# Mutating a minibinder against a Rhynocoris fuscipes cystatin domain-containing protein

Target, the cystatin domain-containing protein: MAESRPKNLIGAPKAASLDDAEIKEHISKVLSMQNTDAELVRIVSAKKQVVAGTKYIIEFEAKRANSDEVTLYSTSYLIQPWISKDLQILEFKIHS

Starting minibinder, 94 residues: SNEIIRARRDGYEQEFIISPSGRIRVYVRDKNGKVYRVDMYPKNGNLVAELYIYDEKTGERVMVGVVTMTPKQAESLKNFEHFVKFMIWFTEQV

Modelled complex:
């Protein structure tokens, strides 16, 4: 017996735009908070999920200031906007 | 033996019905008179919240969301003012 849940239910993970200016600003803040001197090259994947707030799950490519190498990153963070706009970083990983 | 708490904020009206078991039902009325129902309960060490559009006339409810929150994610909900604000925010996701 399979339970069917509509994909557009609040609480289901859903894709976000890879060109989202707000998510690009989040990534800059994540990199700063993690003391990583890198510039975003492109967002590879982005998901949002309503929990107690909005959880973001992002894969992105970035280039460190003193390198021509493009590196893949993954991060997830929570924003609870009724408290503040601050990001609560849940996961940050540099893939090499 | 249910506890009933009412709150009014930002043109929203909320009624919290708290059972001795720790389950919470919230009826949320927005500025336009549209009503939502939220059922909250513990499950597997987490907090589950089910969100419904609620028809006061018929008592019918249509599920429009389900979230599962870790204790850390739900920590702010222990503060009643934050809980009221969360309910407003949650219904606004519809």
């Amino acid at each position: 017996m399979a339970e069917s849940r509509p994909k557009n239910l609040i609480g289901a993970p859903k894709a976000a735009s890879l060109d989202d200016a707000e998510i690009k600003e989040h990534i800059s803040k994540v990199l700063s908070m993690q003391n990583t001197d890198a510039e975003l090259v492109r967002i590879v994947s982005a998901k949002k999920q309503v929990v107690a707030g909005t959880k973001y799950i992002i894969e992105f490519e970035a280039k460190r200031a003193n390198s021509d190498e493009v590196t893949l990153y993954s991060t997830s963070y929570l924003i609870q906007p009724w408290i503040s706009k601050d990001l609560q970083i849940l996961e940050f990983k540099i893939h090499s | 033996s249910n506890e009933i708490i009412r709150a009014r904020r930002d043109g929203y009206e909320q009624e919290f019905i708290i059972s001795p078991s720790g389950r919470i039902r919230v009826y949320v009325r927005d500025k336009n008179g549209k009503v939502y129902r939220v059922d909250m309960y513990p499950k597997n060490g987490n907090l589950v919240a089910e969100l419904y559009i609620y028809d006061e006339k018929t008592g019918e409810r249509v599920m429009v969301g389900v979230v599962t929150m870790t204790p850390k994610q739900a920590e702010s909900l222990k503060n009643f003012e934050h809980f009221v604000k969360f309910m407003i925010w949650f219904t606004e996701q519809v």

The target site consisted mostly of loops, with hydrophobic side chains around I10, from V50 to G53, and from P81 to I83. The binder met it with strand 6 and helices 1 and 2.

All structures were predicted, and every effect on binding was judged from the modelled interface rather than measured. Each step mutated the best design so far, called the baseline.

## Step 1: V66A

Binder V66, in strand 6, lay against target R5 and shared a backbone hydrogen bond with target I10. Alanine lowered predicted affinity, and the baseline stood. No reliable pose emerged, but the smaller side chain may have weakened both the packing and the strand.

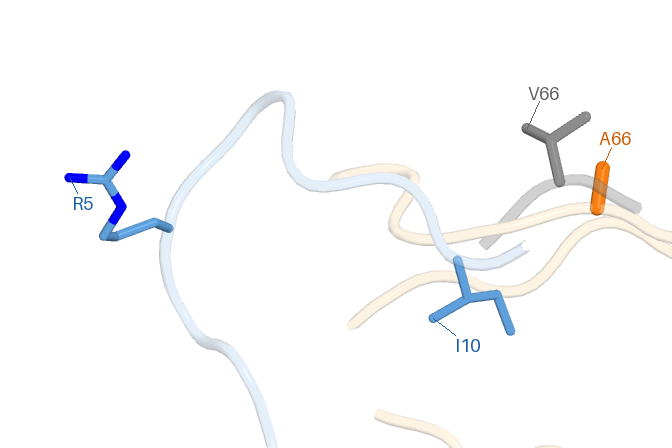
V66A beside target R5 and I10, with the old side chain gray, the new one orange and target residues blue. These views use one predicted model apiece and draw its polar contacts as dashes; the discussion ignores those that don't recur across predictions.

## Step 2: M69F

Farther along strand 6, M69 contacted target V51 and A52. The calculation favored phenylalanine, which entered the baseline. F69 touched target A52 and W82, binder S76 gained hydrogen bonds to W82, and binder Q73 reached target L78. Engaging the tryptophan with an aromatic ring probably outweighed the losses, which included the bond from binder V66 to target I10.

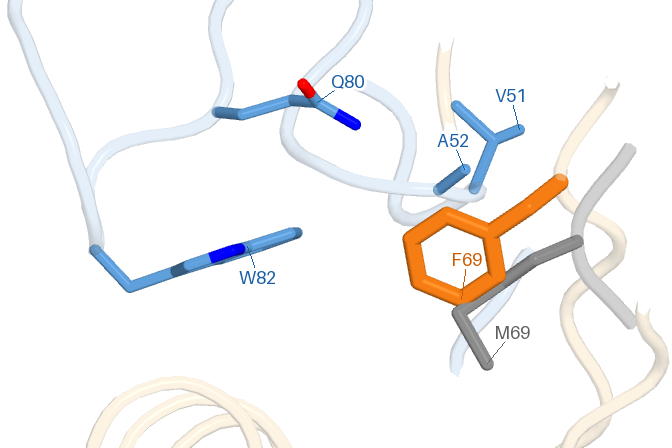
M69F with target V51, A52, Q80 and W82.

## Step 3: V62E

V62, in strand 6, only grazed target S4. With glutamate, predicted affinity was essentially unchanged, and the mutation was not kept. E62 found no lasting partner, suggesting a peripheral position able to accept a charge.

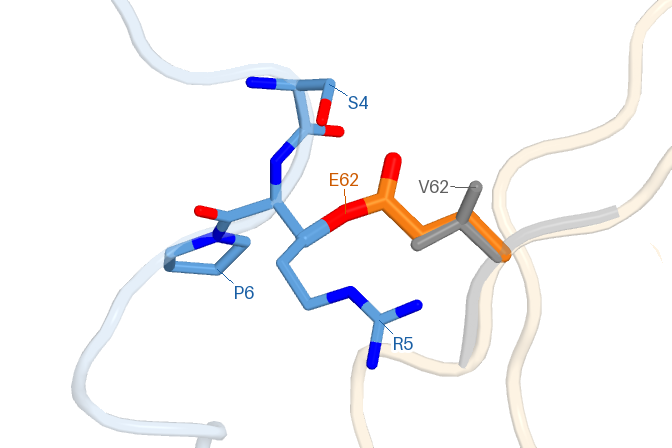
V62E near target S4, R5 and P6, with the old binder superposed on the new pose.

## Step 4: H82D

Binder H82, in helix 2, rested on target I83. Predicted affinity was higher with aspartate, and this mutation was carried forward. D82 only brushed target W82 and I83, and binder S76 lost a hydrogen bond to W82, so the contacts did not explain the gain.

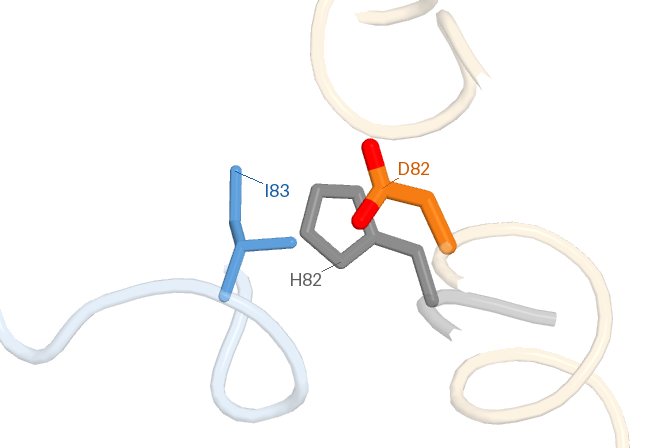
H82D beside target I83.

## Step 5: Q93Y

In the baseline, Q93 of helix 2 leaned on target V50. Tyrosine was strongly disfavored by the calculation and was dropped. The binder could not be placed reliably, perhaps because the rigid ring did not fit where a flexible glutamine had.

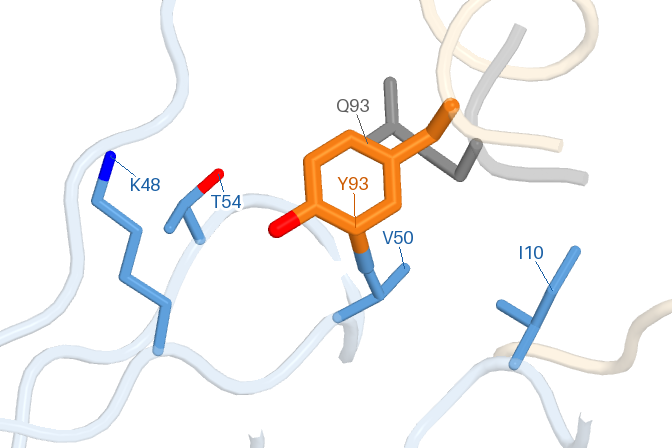
Q93Y with target I10, K48, V50 and T54.

## Step 6: F86H and Q93Y

These helix 2 mutations replaced F86, which touched target W82, and Q93, which touched target V50. Predicted affinity was far lower, and neither was kept. The pose was uncertain. Since Q93Y alone had already been damaging, the histidine's share could not be judged.

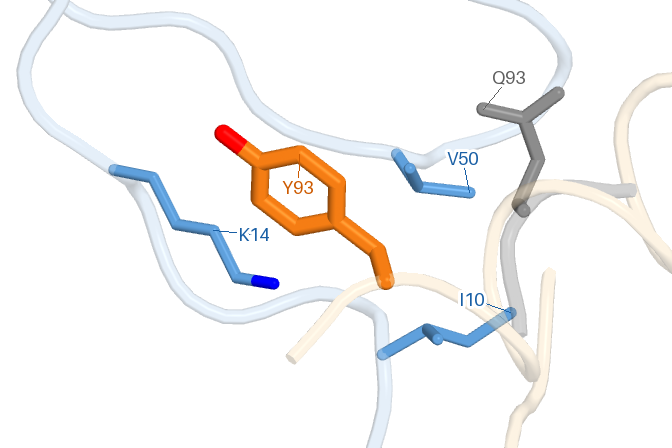
Q93Y near target I10, K14 and V50, with the variant superposed on the earlier pose.

## Step 7: F86Y

This mutation added a hydroxyl to the binder's F86 ring, which lay against target W82. The calculation strongly disfavored it, so phenylalanine stayed. Y86 contacted target A52 and W82 and hydrogen-bonded to the backbone of target V51. However, the pose shifted: binder F69 lost target W82, and binder Q73 lost target L78 and Q80. Satisfying the hydroxyl apparently came at the expense of neighboring contacts.

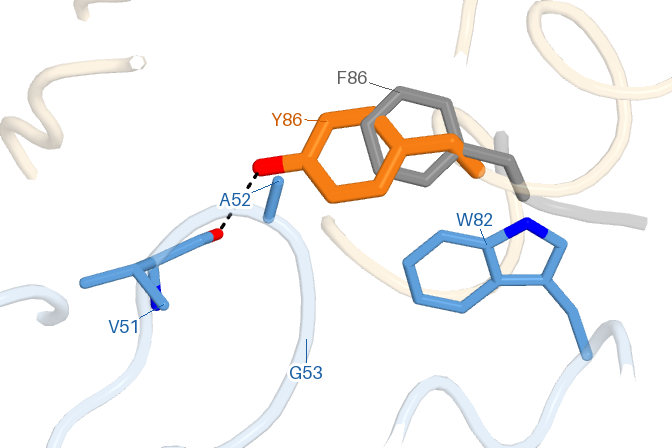
F86Y with target V51, A52, G53 and W82.

## Step 8: F69D and Q73R

Binder F69 contacted target A52 and W82, while Q73, in helix 1, touched target L78 and hydrogen-bonded through its backbone to target Q80. With both positions charged, predicted affinity was much lower, and the pair was discarded. D69 scarcely reached target A52, R73 had no stable partner, and binder S76 came away from target Q80 and W82. Charge probably suited this largely nonpolar patch poorly, although neither mutation was tested alone.

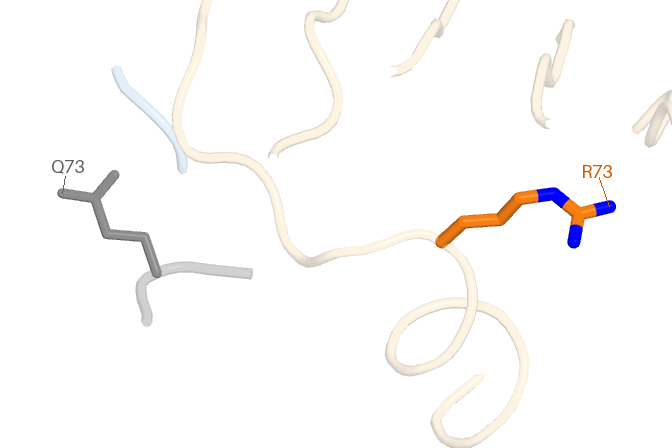
Q73R, with the old binder superposed on the new pose and no target residue near enough to draw.

## Step 9: V67F and Q73Y

Aromatic rings replaced binder V67, which sat in strand 6 against target V50 and V51, and Q73, beside target L78 and Q80. The pair was heavily disfavored by the calculation, leaving the baseline in place. No dependable pose resulted. Crowding was plausible, but could have come from either ring.

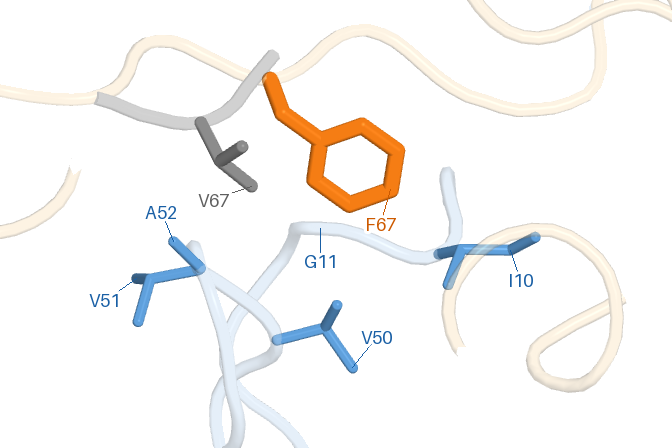
V67F with target I10, G11, V50, V51 and A52.

## Step 10: V67K

Here lysine alone replaced the binder valine facing target V50 and V51. Predicted affinity fell steeply, and valine was retained. The complex had no trustworthy pose; burying a long, charged side chain against those valines would likely have been costly.

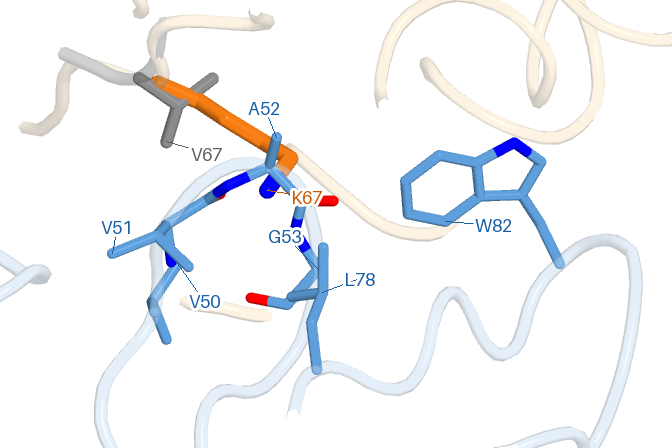
V67K near target V50 to G53, L78 and W82, with the variant superposed on the earlier pose.

## Step 11: E3K and V62E

Binder E3, in strand 1, had no persistent target contact, and V62 only skimmed target P6. The calculation favored the pair, and both joined the baseline. Neither new residue engaged the target steadily, leaving the gain unexplained by contacts. V62E had been neutral on an earlier baseline, which hinted at a role for E3K or the combination, but E3K was never tested alone.

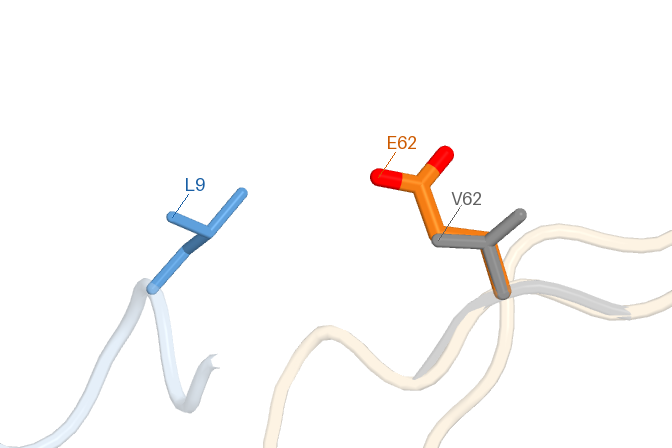
V62E near target L9, with the old binder superposed on the new pose.

## Step 12: F69M

Binder F69, against target A52 and W82, was returned to methionine. Predicted affinity was far lower, so the ring remained. M69 kept target A52 but not W82, and binder S76 lost target Q80 and W82. The restored bond from binder V66 to target I10 did not compensate, supporting the inference that the ring helped seat the binder on the tryptophan loop.

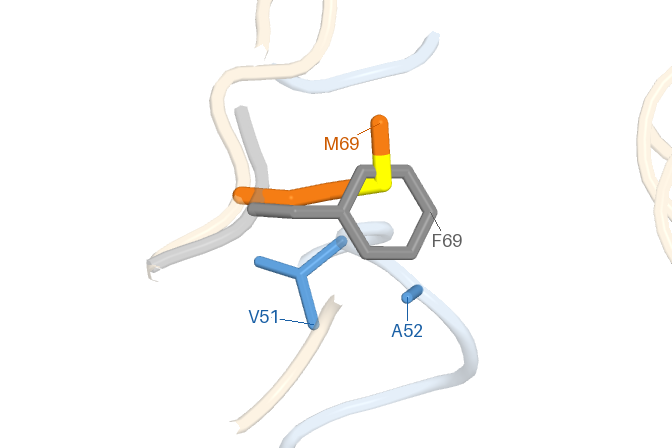
F69M near target V51 and A52, with the old binder superposed on the new pose.

## Step 13: G65V

G65, in strand 6, made only glancing contact with target I10. The calculation had no clear preference for valine, and glycine stayed. Binder V65 and V94 now pressed on target I10, but binder F90 lost that contact and W89 lost target V50. The gains and losses seemed to cancel.

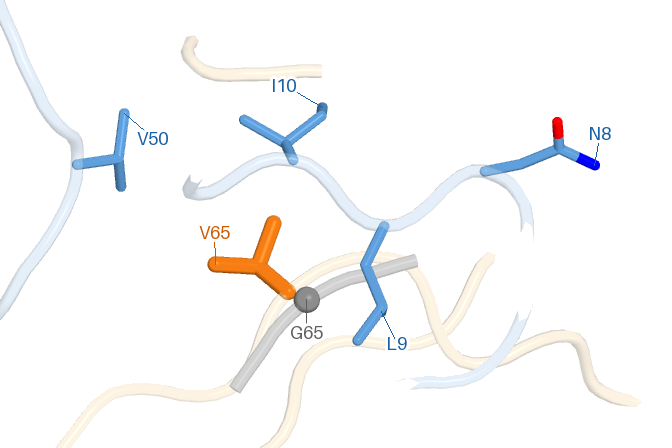
G65V with target N8, L9, I10 and V50.

## Step 14: Q73L

Binder Q73 lay on target L78 and hydrogen-bonded to target Q80. Leucine left predicted affinity about level and was not adopted. Both interactions survived, presumably because leucine offered similar bulk and the hydrogen bond used the binder's backbone.

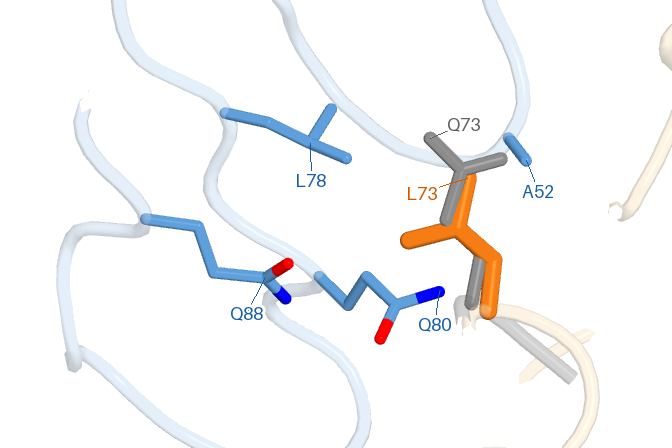
Q73L with target A52, L78, Q80 and Q88.

## Step 15: F86N and V94T

Binder F86 rested on target W82, while the terminal V94 lightly touched target I10. These polar replacements were strongly disfavored by the calculation and set aside. No reliable pose was found. Loss of the ring was a plausible cause, but the two effects were not separated.

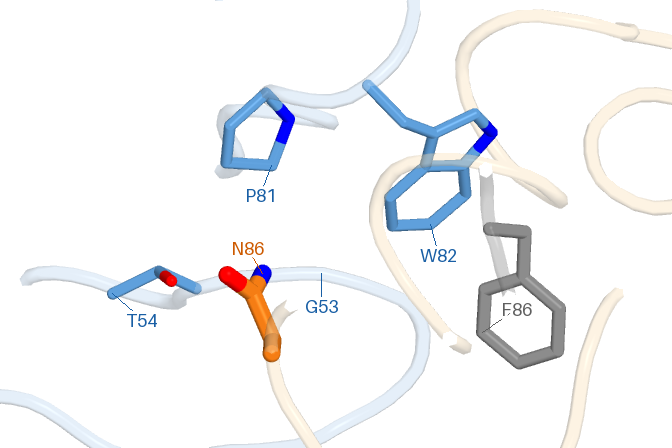
F86N near target G53, T54, P81 and W82, with the variant superposed on the earlier pose.

## Step 16: F86Y

Tyrosine again replaced binder F86 beside target W82, now in the baseline carrying E3K and V62E. Predicted affinity was lower, and the baseline held. Y86 again bonded to the backbone of target V51, while binder F69 and Q73 lost the same contacts as in step 7. The recurrence suggested that the hydroxyl cost more than its bond returned.

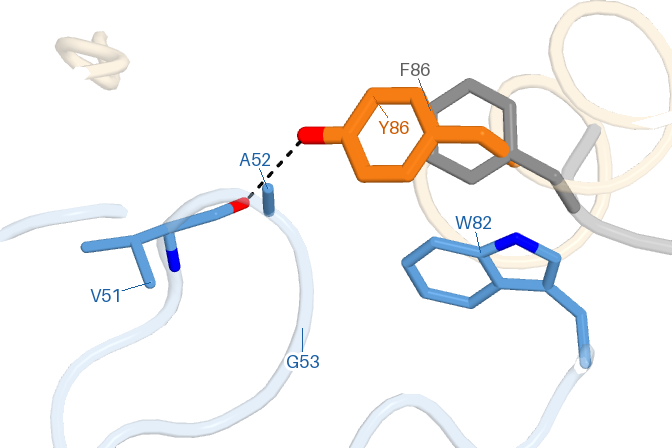
F86Y among target V51, A52, G53 and W82.

## The design carrying E3K, V62E, M69F and H82D

The best design came from step 11, and its predicted affinity was far higher than that of the starting binder.

Final sequence: SNKIIRARRDGYEQEFIISPSGRIRVYVRDKNGKVYRVDMYPKNGNLVAELYIYDEKTGEREMVGVVTFTPKQAESLKNFEDFVKFMIWFTEQV

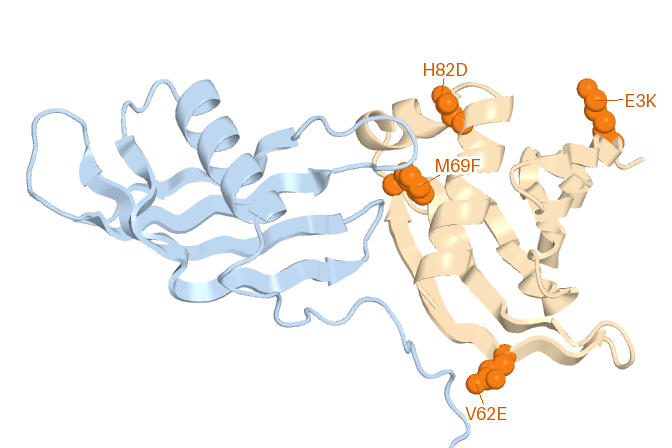
The final complex, with the target pale blue, the binder pale orange and side chains that differ from the start as orange spheres.

## What the target wanted from a binder

The predictions favored a largely hydrophobic surround for target W82, supplied by binder F69, S76, L77, K85, F86 and W89. Phenylalanine was preferred to methionine at binder position 69 and to tyrosine at 86. Binder W89, never mutated, also spanned target V50, G53 and P81, while S76 hydrogen-bonded to target Q80 and W82.

In binder strand 6, the calculation favored valine over alanine at 66 and over lysine at 67. The backbone of binder V64 and the ring of F90 held target I10. Binder position 73 accepted glutamine or leucine, and 93 preferred glutamine to tyrosine. Binder D82 and the K3 and E62 pair were favored for reasons the contacts did not reveal.

The predictions argued against charge at binder position 67 and against gaining a hydrogen bond at the price of neighboring packing. Variants with charges at 69 and 73, rings at 67 and 73, or histidine or asparagine at 86 were also disfavored, although that evidence came only from paired mutations.